User: The target is the acyl carrier protein from Verrucomicrobiota: MPDSRLPRLQRIFRDVLDEPSLQLAEDFSTAAHPEWDSVVMVQIVLAVEQEFGCELEMAQVAEIKSVADILRCLP
The starting nanobody, numbered sequentially along its chain, is: QVQLVESGGGVVQPGRSLRLSCAASGSISSMNLLGWYRQAPGKQRELVASIIIASGVTNYADSVKGRFTISRDNSKNTMYLQMNSLKPEDTAVYYCYAAADYYDSDGEKGFAIYWGQGTQVTVSS

A model of the two together, with the target as the first chain:
């Protein structure tokens, strides 16, 4: 079964990065994508909380380096 | 490590003004982004206002544009949110936040995001 959370994250990343054709994968990382900076990260965190109905803790956010890390923080 | 403490909240009538302050324990000029978000009871966090430190570019939620102004005073290491023409729907706990890029001991890029404890703003007659 495809993970329904990945397409929802893709919409968020496309909106925040203003890249409507972005293809998001779990290995999409901050190391490989300098456009994913602290400004973008705050926008992503808040959009993720809204989309998934959750609250991410500062300690969790500090450990996020890839989309896979975000998926591990979700319910 | 940065600690953020909000103040200036209170109970006010619709149409009145408040100014929120956010005092920081670390230098706010070393951050990449400063901002405010709010959360009303039973609702998700909402980004209210932000400022990109390097460029001075501000961003506001549509619901507050023209009424709220973010600013900072580096000499006092303090960020402000001026809230004019307050409405009942502005009732929430307001939090300041700060964000910066950092590199860990292995040289890997990470993010430091700091959020305060919040100050209550209530707008009612």
């Amino acid at each position: 079964m495809p993970d329904s959370r990945l397409p929802r994250l893709q919409r968020i990343f496309r909106d925040v990065l203003d890249e409507p054709s972005l293809q998001l994968a779990e290995d999409f990382s901050t190391a490989a994508h300098p456009e994913w900076d602290s400004v973008v990260m705050v926008q992503i965190v808040l959009a993720v909380e809204q989309e998934f109905g959750c609250e991410l803790e500062m300690a969790q956010v500090a450990e996020i380096k890839s989309v896979a890390d975000i998926l591990r923080c979700l319910p | 490590q940065v600690q953020l403490v909000e103040s200036g909240g209170g109970v006010v009538q619709p149409g009145r003004s408040l100014r929120l302050s956010c005092a920081a324990s670390g230098s706010i000029s070393s951050m990449n982004l400063l901002g405010w978000y709010r959360q009303a009871p039973g609702k998700q966090r909402e980004l209210v206002a932000s400022i990109i430190i390097a460029s001075g570019v501000t961003n506001y939620a549509d619901s507050v544009k023209g009424r709220f102004t973010i600013s900072r005073d580096n000499s006092k290491n303090t960020m402000y949110l001026q809230m004019n023409s307050l409405k009942p729907e502005d009732t929430a706990v307001y939090y300041c936040y700060a964000a910066a890029d950092y590199y860990d001991s292995d040289g890997e890029k990470g993010f430091a995001i700091y959020w305060g404890q919040g100050t209550q703003v209530t707008v009612s007659s």

Advisor: All structures, and all gains, losses and neutral effects described here, are computed rather than measured.

User: How's binding affected by A100->D?

Advisor: It isn't, really, in the prediction. Alanine and aspartate at this CDR3 position both only graze target S38, so the new charge finds no partner. Binder E108 loses its salt bridge to target K65, at no evident cost. A100 stays.

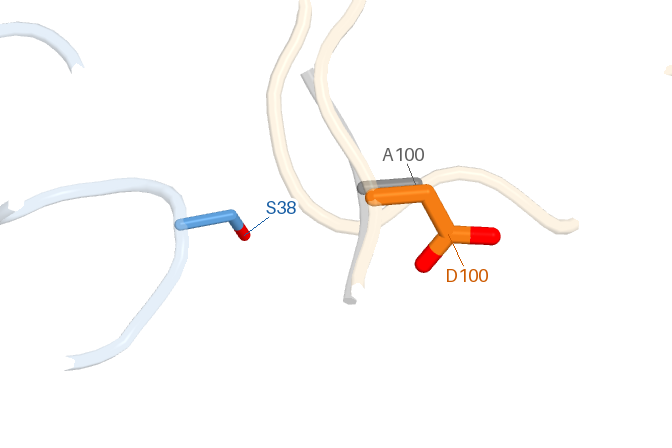
A100->D beside target S38, with the old side chain gray, the new one orange and target residues blue, as in all close-ups. Each close-up shows one of several predicted models, with close polar atoms joined by dashes; the description keeps to bonds found in a majority of the models.

User: How does N32->D change affinity for the target?

Advisor: It probably raises it, by the calculations, and this becomes the best design so far. Both side chains hydrogen-bond from CDR1 to target S38, but a charged carboxylate may be the stronger acceptor. Binder Y102 also gains a hydrogen bond to the backbone of target A62.

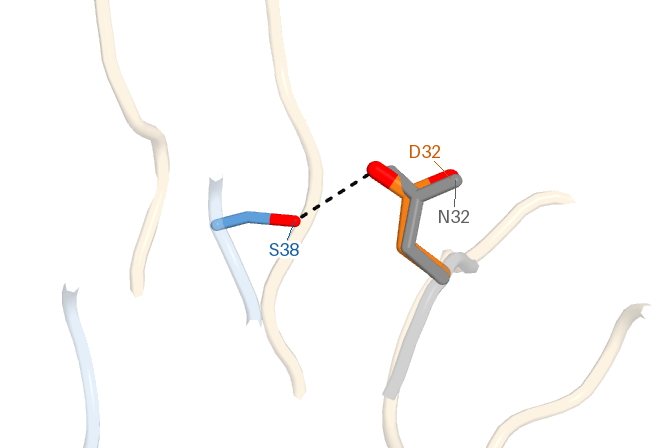
N32->D with target S38.

User: After Y114->W, does the binder attach better than before?

Advisor: No, it is predicted to attach about as before. The CDR3 tyrosine only brushes target M58, while the larger tryptophan rests against it. The added contact brings no clear benefit, so Y114 stays.

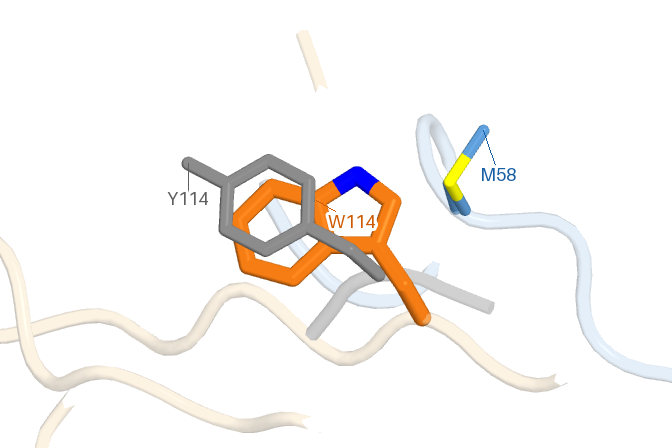
Y114->W with target M58.

User: How's binding affected by I52->L?

Advisor: Positively, in the model, and the mutation is kept. Either residue in CDR2 hardly reaches target V39, so the effect is probably indirect. In the binder's framework, L47 now meets target Q43, and W115 meets target V42 and V45. Meanwhile, binder D32, L33 and R45 lose contacts with target S38, V42 and E55, respectively. The nanobody may be settling differently against the helix.

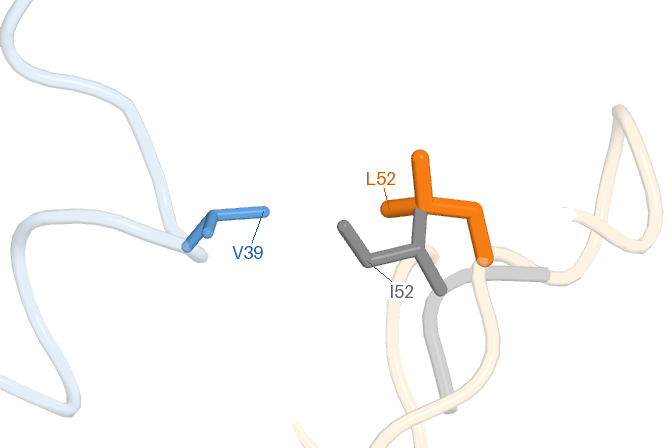
I52->L with target V39.

User: What does A100->L do to affinity?

Advisor: It probably lowers it sharply, according to the model, so it is dropped. Leucine makes no more contact with target S38 than alanine does. Elsewhere, binder L33 regains target V42, but binder L47, Y102 and E108 stop packing against target Q43, A62 and K65. The bulk may shift the loop in this design, though the local contacts don't explain so large a loss.

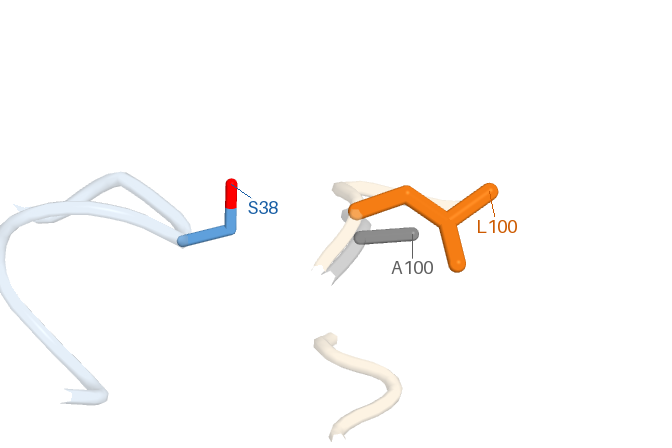
A100->L with target S38.

User: Does the binder hold on better after Y102->N?

Advisor: No, the prediction is about as before, and Y102 stays. The CDR3 tyrosine lies against target A62 and hydrogen-bonds to its backbone, whereas the shorter asparagine makes no lasting contact. Those interactions therefore seem dispensable.

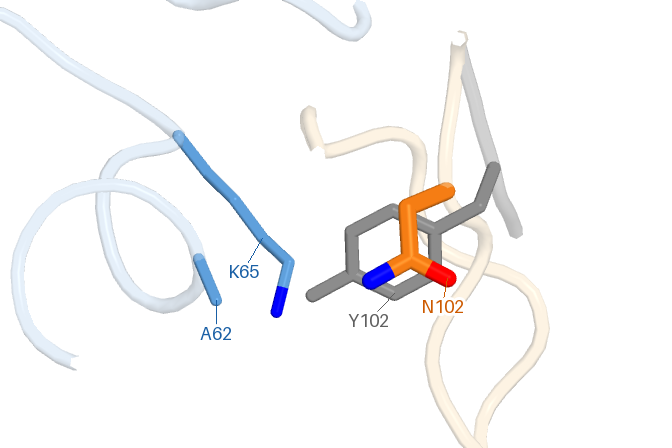
Y102->N with target A62 and K65.

User: How's binding affected by F111->W?

Advisor: Very negatively, in the prediction, so F111 stays. This CDR3 phenylalanine nestles among target T30, W36, D37, S38 and M41. Tryptophan keeps those neighbors and adds a hydrogen bond to the backbone of target V61, but binder Y102 and L47 come away from target A62 and Q43. The site may be too snug to take a larger ring without displacing the binder.

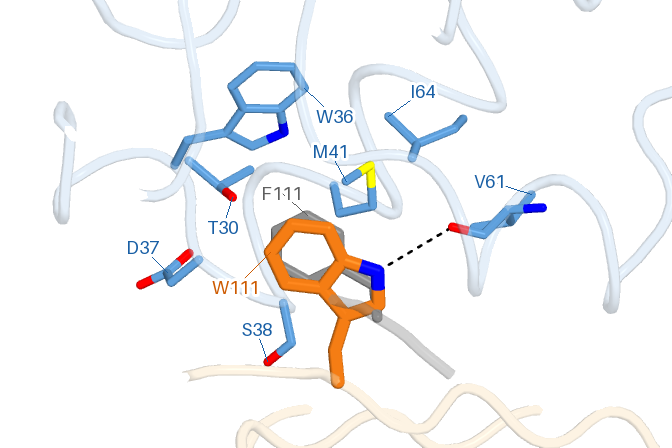
F111->W among target T30, W36, D37, S38, M41, V61 and I64.

User: How does I113->W change affinity?

Advisor: It is expected to lower it, and I113 stays. The isoleucine, also in CDR3, fits a hydrophobic patch of target M41, V42 and V61. Tryptophan trades M41 for V45, while binder Y97 loses target V42 and binder D101 loses a hydrogen bond to target S38. The ring is suitably nonpolar but probably crowds its neighbors.

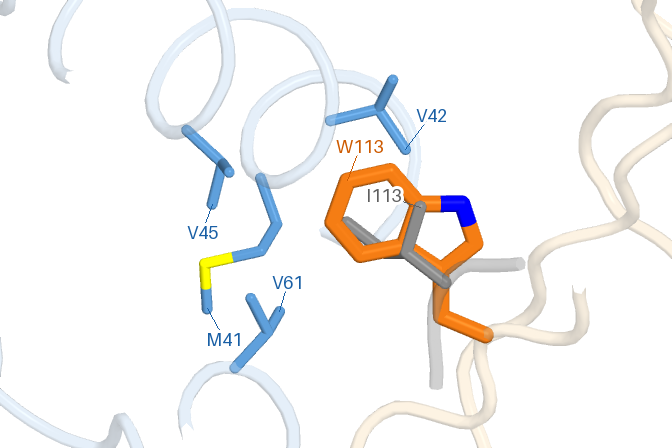
I113->W with target M41, V42, V45 and V61.

User: Does K109->H make the binder attach better?

Advisor: No, it attaches less well in the model, so K109 stays. This CDR3 lysine lies against target T30, bonds to it through its own backbone, and hydrogen-bonds to the backbone of target W36. Histidine gives all that up for a backbone hydrogen bond to target K65. Lysine's reach and flexibility seem to help hold the loop in place.

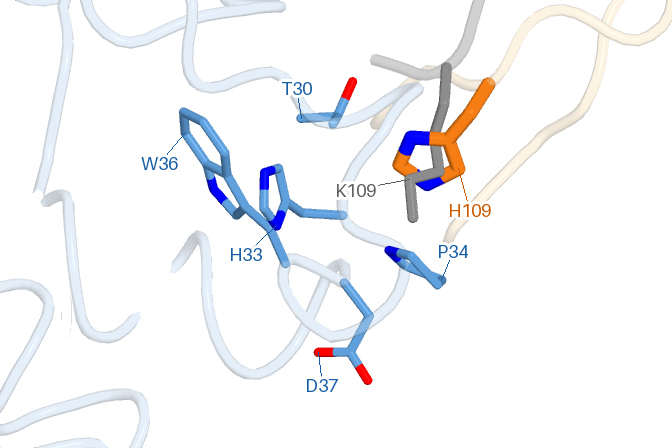
K109->H with target T30, H33, P34, W36 and D37.

User: How's binding affected by Y102->F?

Advisor: Hardly at all, by the prediction, and tyrosine stays. Phenylalanine still rests on target A62 but lacks the hydroxyl to bond with its backbone. As with asparagine, losing that bond appears to cost little.

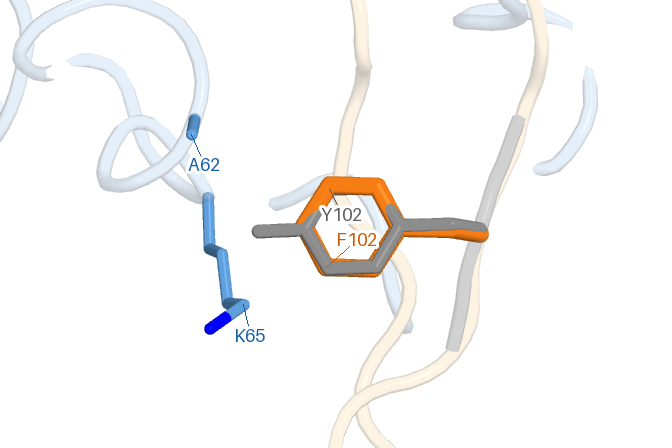
Y102->F with target A62 and K65.

User: How do Y97->R and G110->D together change affinity?

Advisor: They probably lower it greatly, the calculations say, and neither is kept. Both are in CDR3. Y97 covers target V42, whereas arginine only skims target E49. G110 sits loosely by target I64 and K65, and aspartate there forms a salt bridge with K65. Binder L47 also leaves target Q43 and L46. Lost hydrophobic packing or lost glycine flexibility could outweigh the salt bridge, but the mutations can't be judged separately.

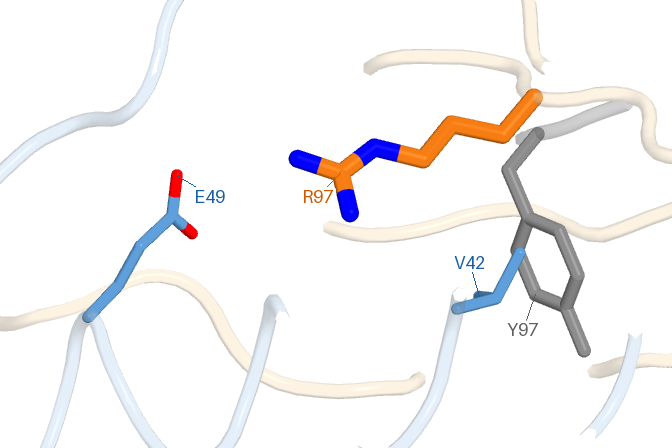
Y97->R with target V42 and E49.

User: With D101->Q and I113->F, does the binder attach better?

Advisor: No, it is predicted to attach far less well, and both are dropped. D101 in CDR3 hydrogen-bonds to target S38, including its backbone, while glutamine merely brushes target D37 and S38. Phenylalanine keeps the isoleucine's contacts with target M41, V42 and V61. The missing bonds, the bulkier ring or both could be responsible.

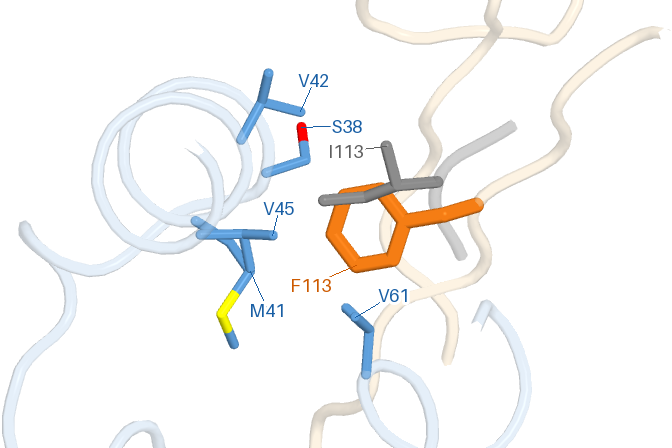
I113->F with target S38, M41, V42, V45 and V61.

User: How's binding affected by D101->E?

Advisor: Positively, in the prediction, making this the best design so far. Glutamate keeps the charge but adds length, and the residue now bonds to target S38 through its own backbone. Binder D32 regains its hydrogen bond to S38, binder R45 bonds to the backbone of target L46, and binder I113 extends to target V45. The benefit may come from this wider adjustment.

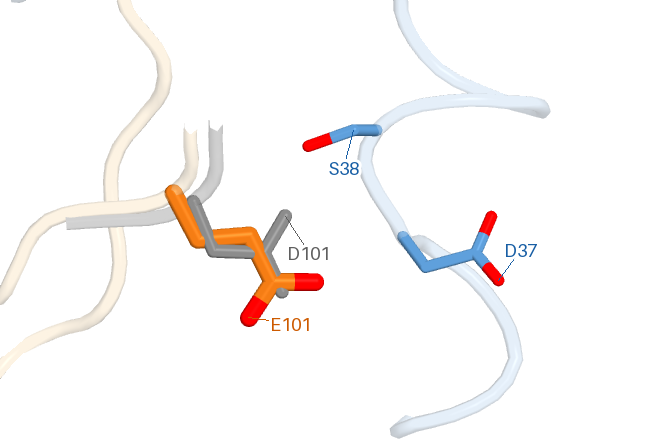
D101->E with target D37 and S38.

User: What does L33->V do to affinity?

Advisor: It probably leaves it unchanged, going by the model. The smaller valine in CDR1 touches target S38 and V39 just as leucine does, and binder D32 now nestles against S38. A compact branched side chain seems sufficient, but L33 stays.

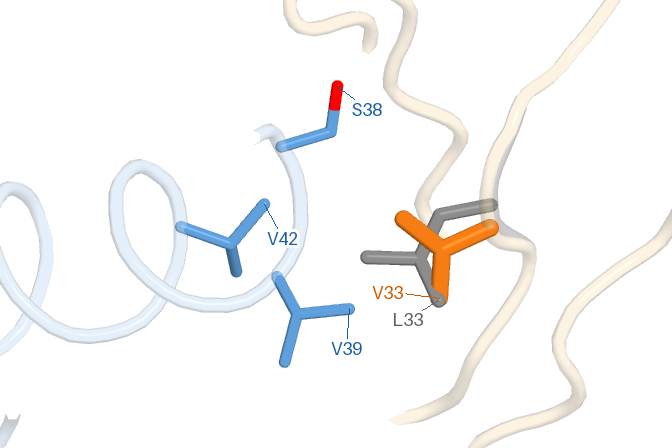
L33->V with target S38, V39 and V42.

User: Does the binder attach better after L33->M?

Advisor: No, less well in the prediction, so L33 stays. Methionine touches the same target S38 and V39, so the contacts don't explain the drop. Its long, flexible chain may be costlier to hold still than leucine or valine.

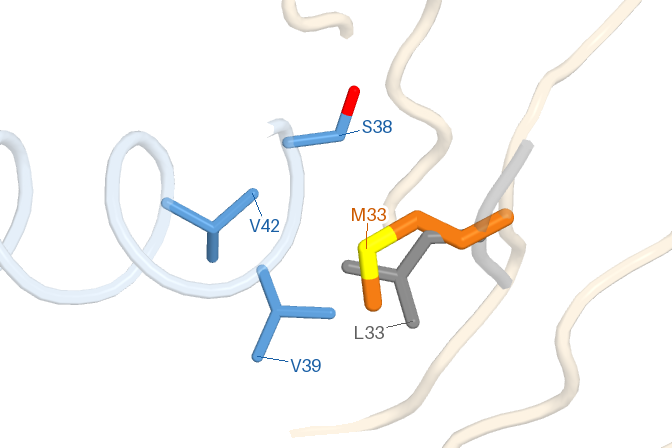
L33->M with target S38, V39 and V42.

User: How's binding affected by A100->L with E108->D?

Advisor: Positively, in the model, and both are carried forward. L100 still only grazes target S38, and the shorter D108 in CDR3 lies against target K65 as glutamate does. Binder R45 loses its bond to target L46, and binder Y102 its packing against target A62, so the contacts offer no explanation. A100->L alone is strongly unfavorable in the earlier design, which suggests that context matters. D108, the intervening E101 or both could make the difference.

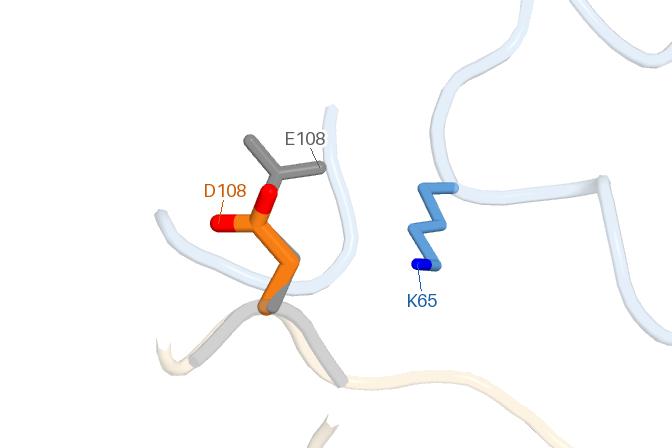
E108->D with target K65.

User: How does I28->L change affinity?

Advisor: It is expected to leave it much the same, and I28 stays. Neither residue at this CDR1 position makes lasting contact with the target. Binder W115 picks up target V42, without clear benefit.

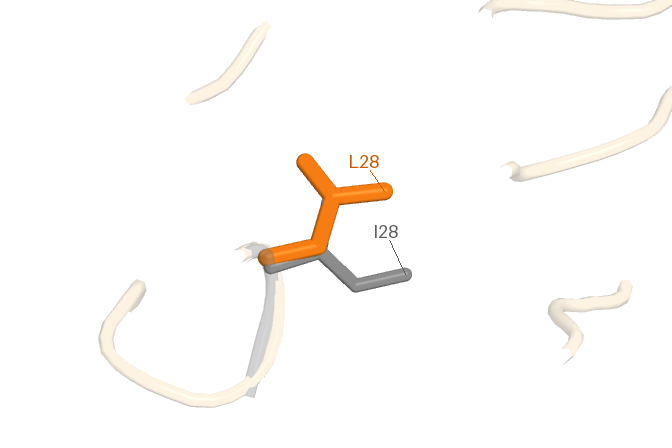
I28->L, with no target residue near enough to draw.

User: Does V57->A make the binder attach better?

Advisor: No, about as before in the prediction, so V57 stays. This CDR2 position has no persistent target contact, so trimming it removes nothing from the interface. Binder W115 again reaches target V42, to little effect.

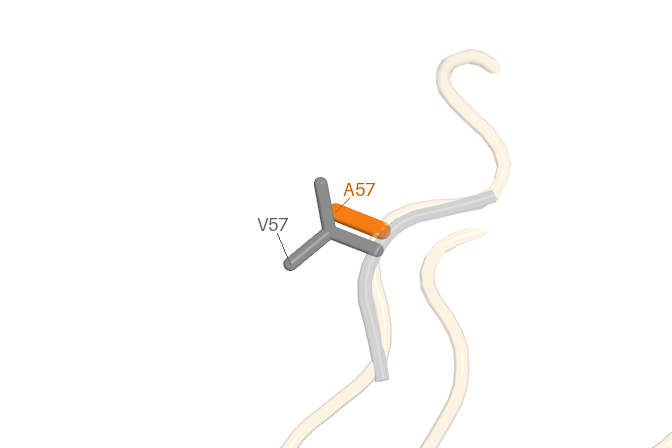
V57->A, with no target residue near enough to draw.

User: Which design is best overall?

Advisor: The one carrying N32->D, I52->L, A100->L, D101->E and E108->D. It is predicted to bind far better than the start, and its interface is modelled with confidence.

Its sequence is: QVQLVESGGGVVQPGRSLRLSCAASGSISSMDLLGWYRQAPGKQRELVASILIASGVTNYADSVKGRFTISRDNSKNTMYLQMNSLKPEDTAVYYCYAALEYYDSDGDKGFAIYWGQGTQVTVSS

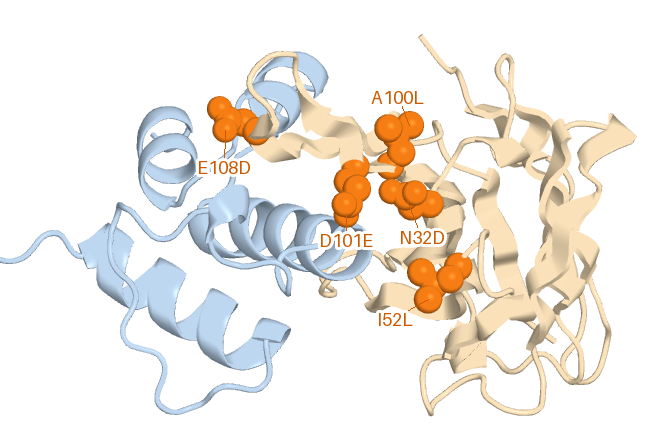
The final complex, with the target pale blue, the binder pale orange and side chains that differ from the start as orange spheres.

User: What does this target want from a binder?

Advisor: The predictions favor close-fitting hydrophobic side chains along the target's helix from S38 to L46. In CDR3, that means phenylalanine at 111 beside target W36 and M41, isoleucine at 113 on target M41, V42, V45 and V61, and probably tyrosine at 97 over target V42. Binder position 33 suits leucine or valine against target V39. Framework Y37, L47 and W115 cover target L46, and leucine at 52 seems to help indirectly.

Around this core, the predictions favor aspartate at binder 32 and glutamate at 101 by target S38, and lysine at 109 by target T30 and W36. Binder R45 and D104 pair with target E49 and K65, though no step tests them directly. Binder positions 28, 57, 102 and 114 tolerate the substitutions tried.

The predictions argue against tryptophan at binder 111 or 113, histidine at 109, methionine at 33, and the pairs R97 with D110 and Q101 with F113. Leucine at 100 is favored only in the design that also has E101 and D108. An extra hydrogen bond or salt bridge seems to be worth little if the surrounding fit suffers.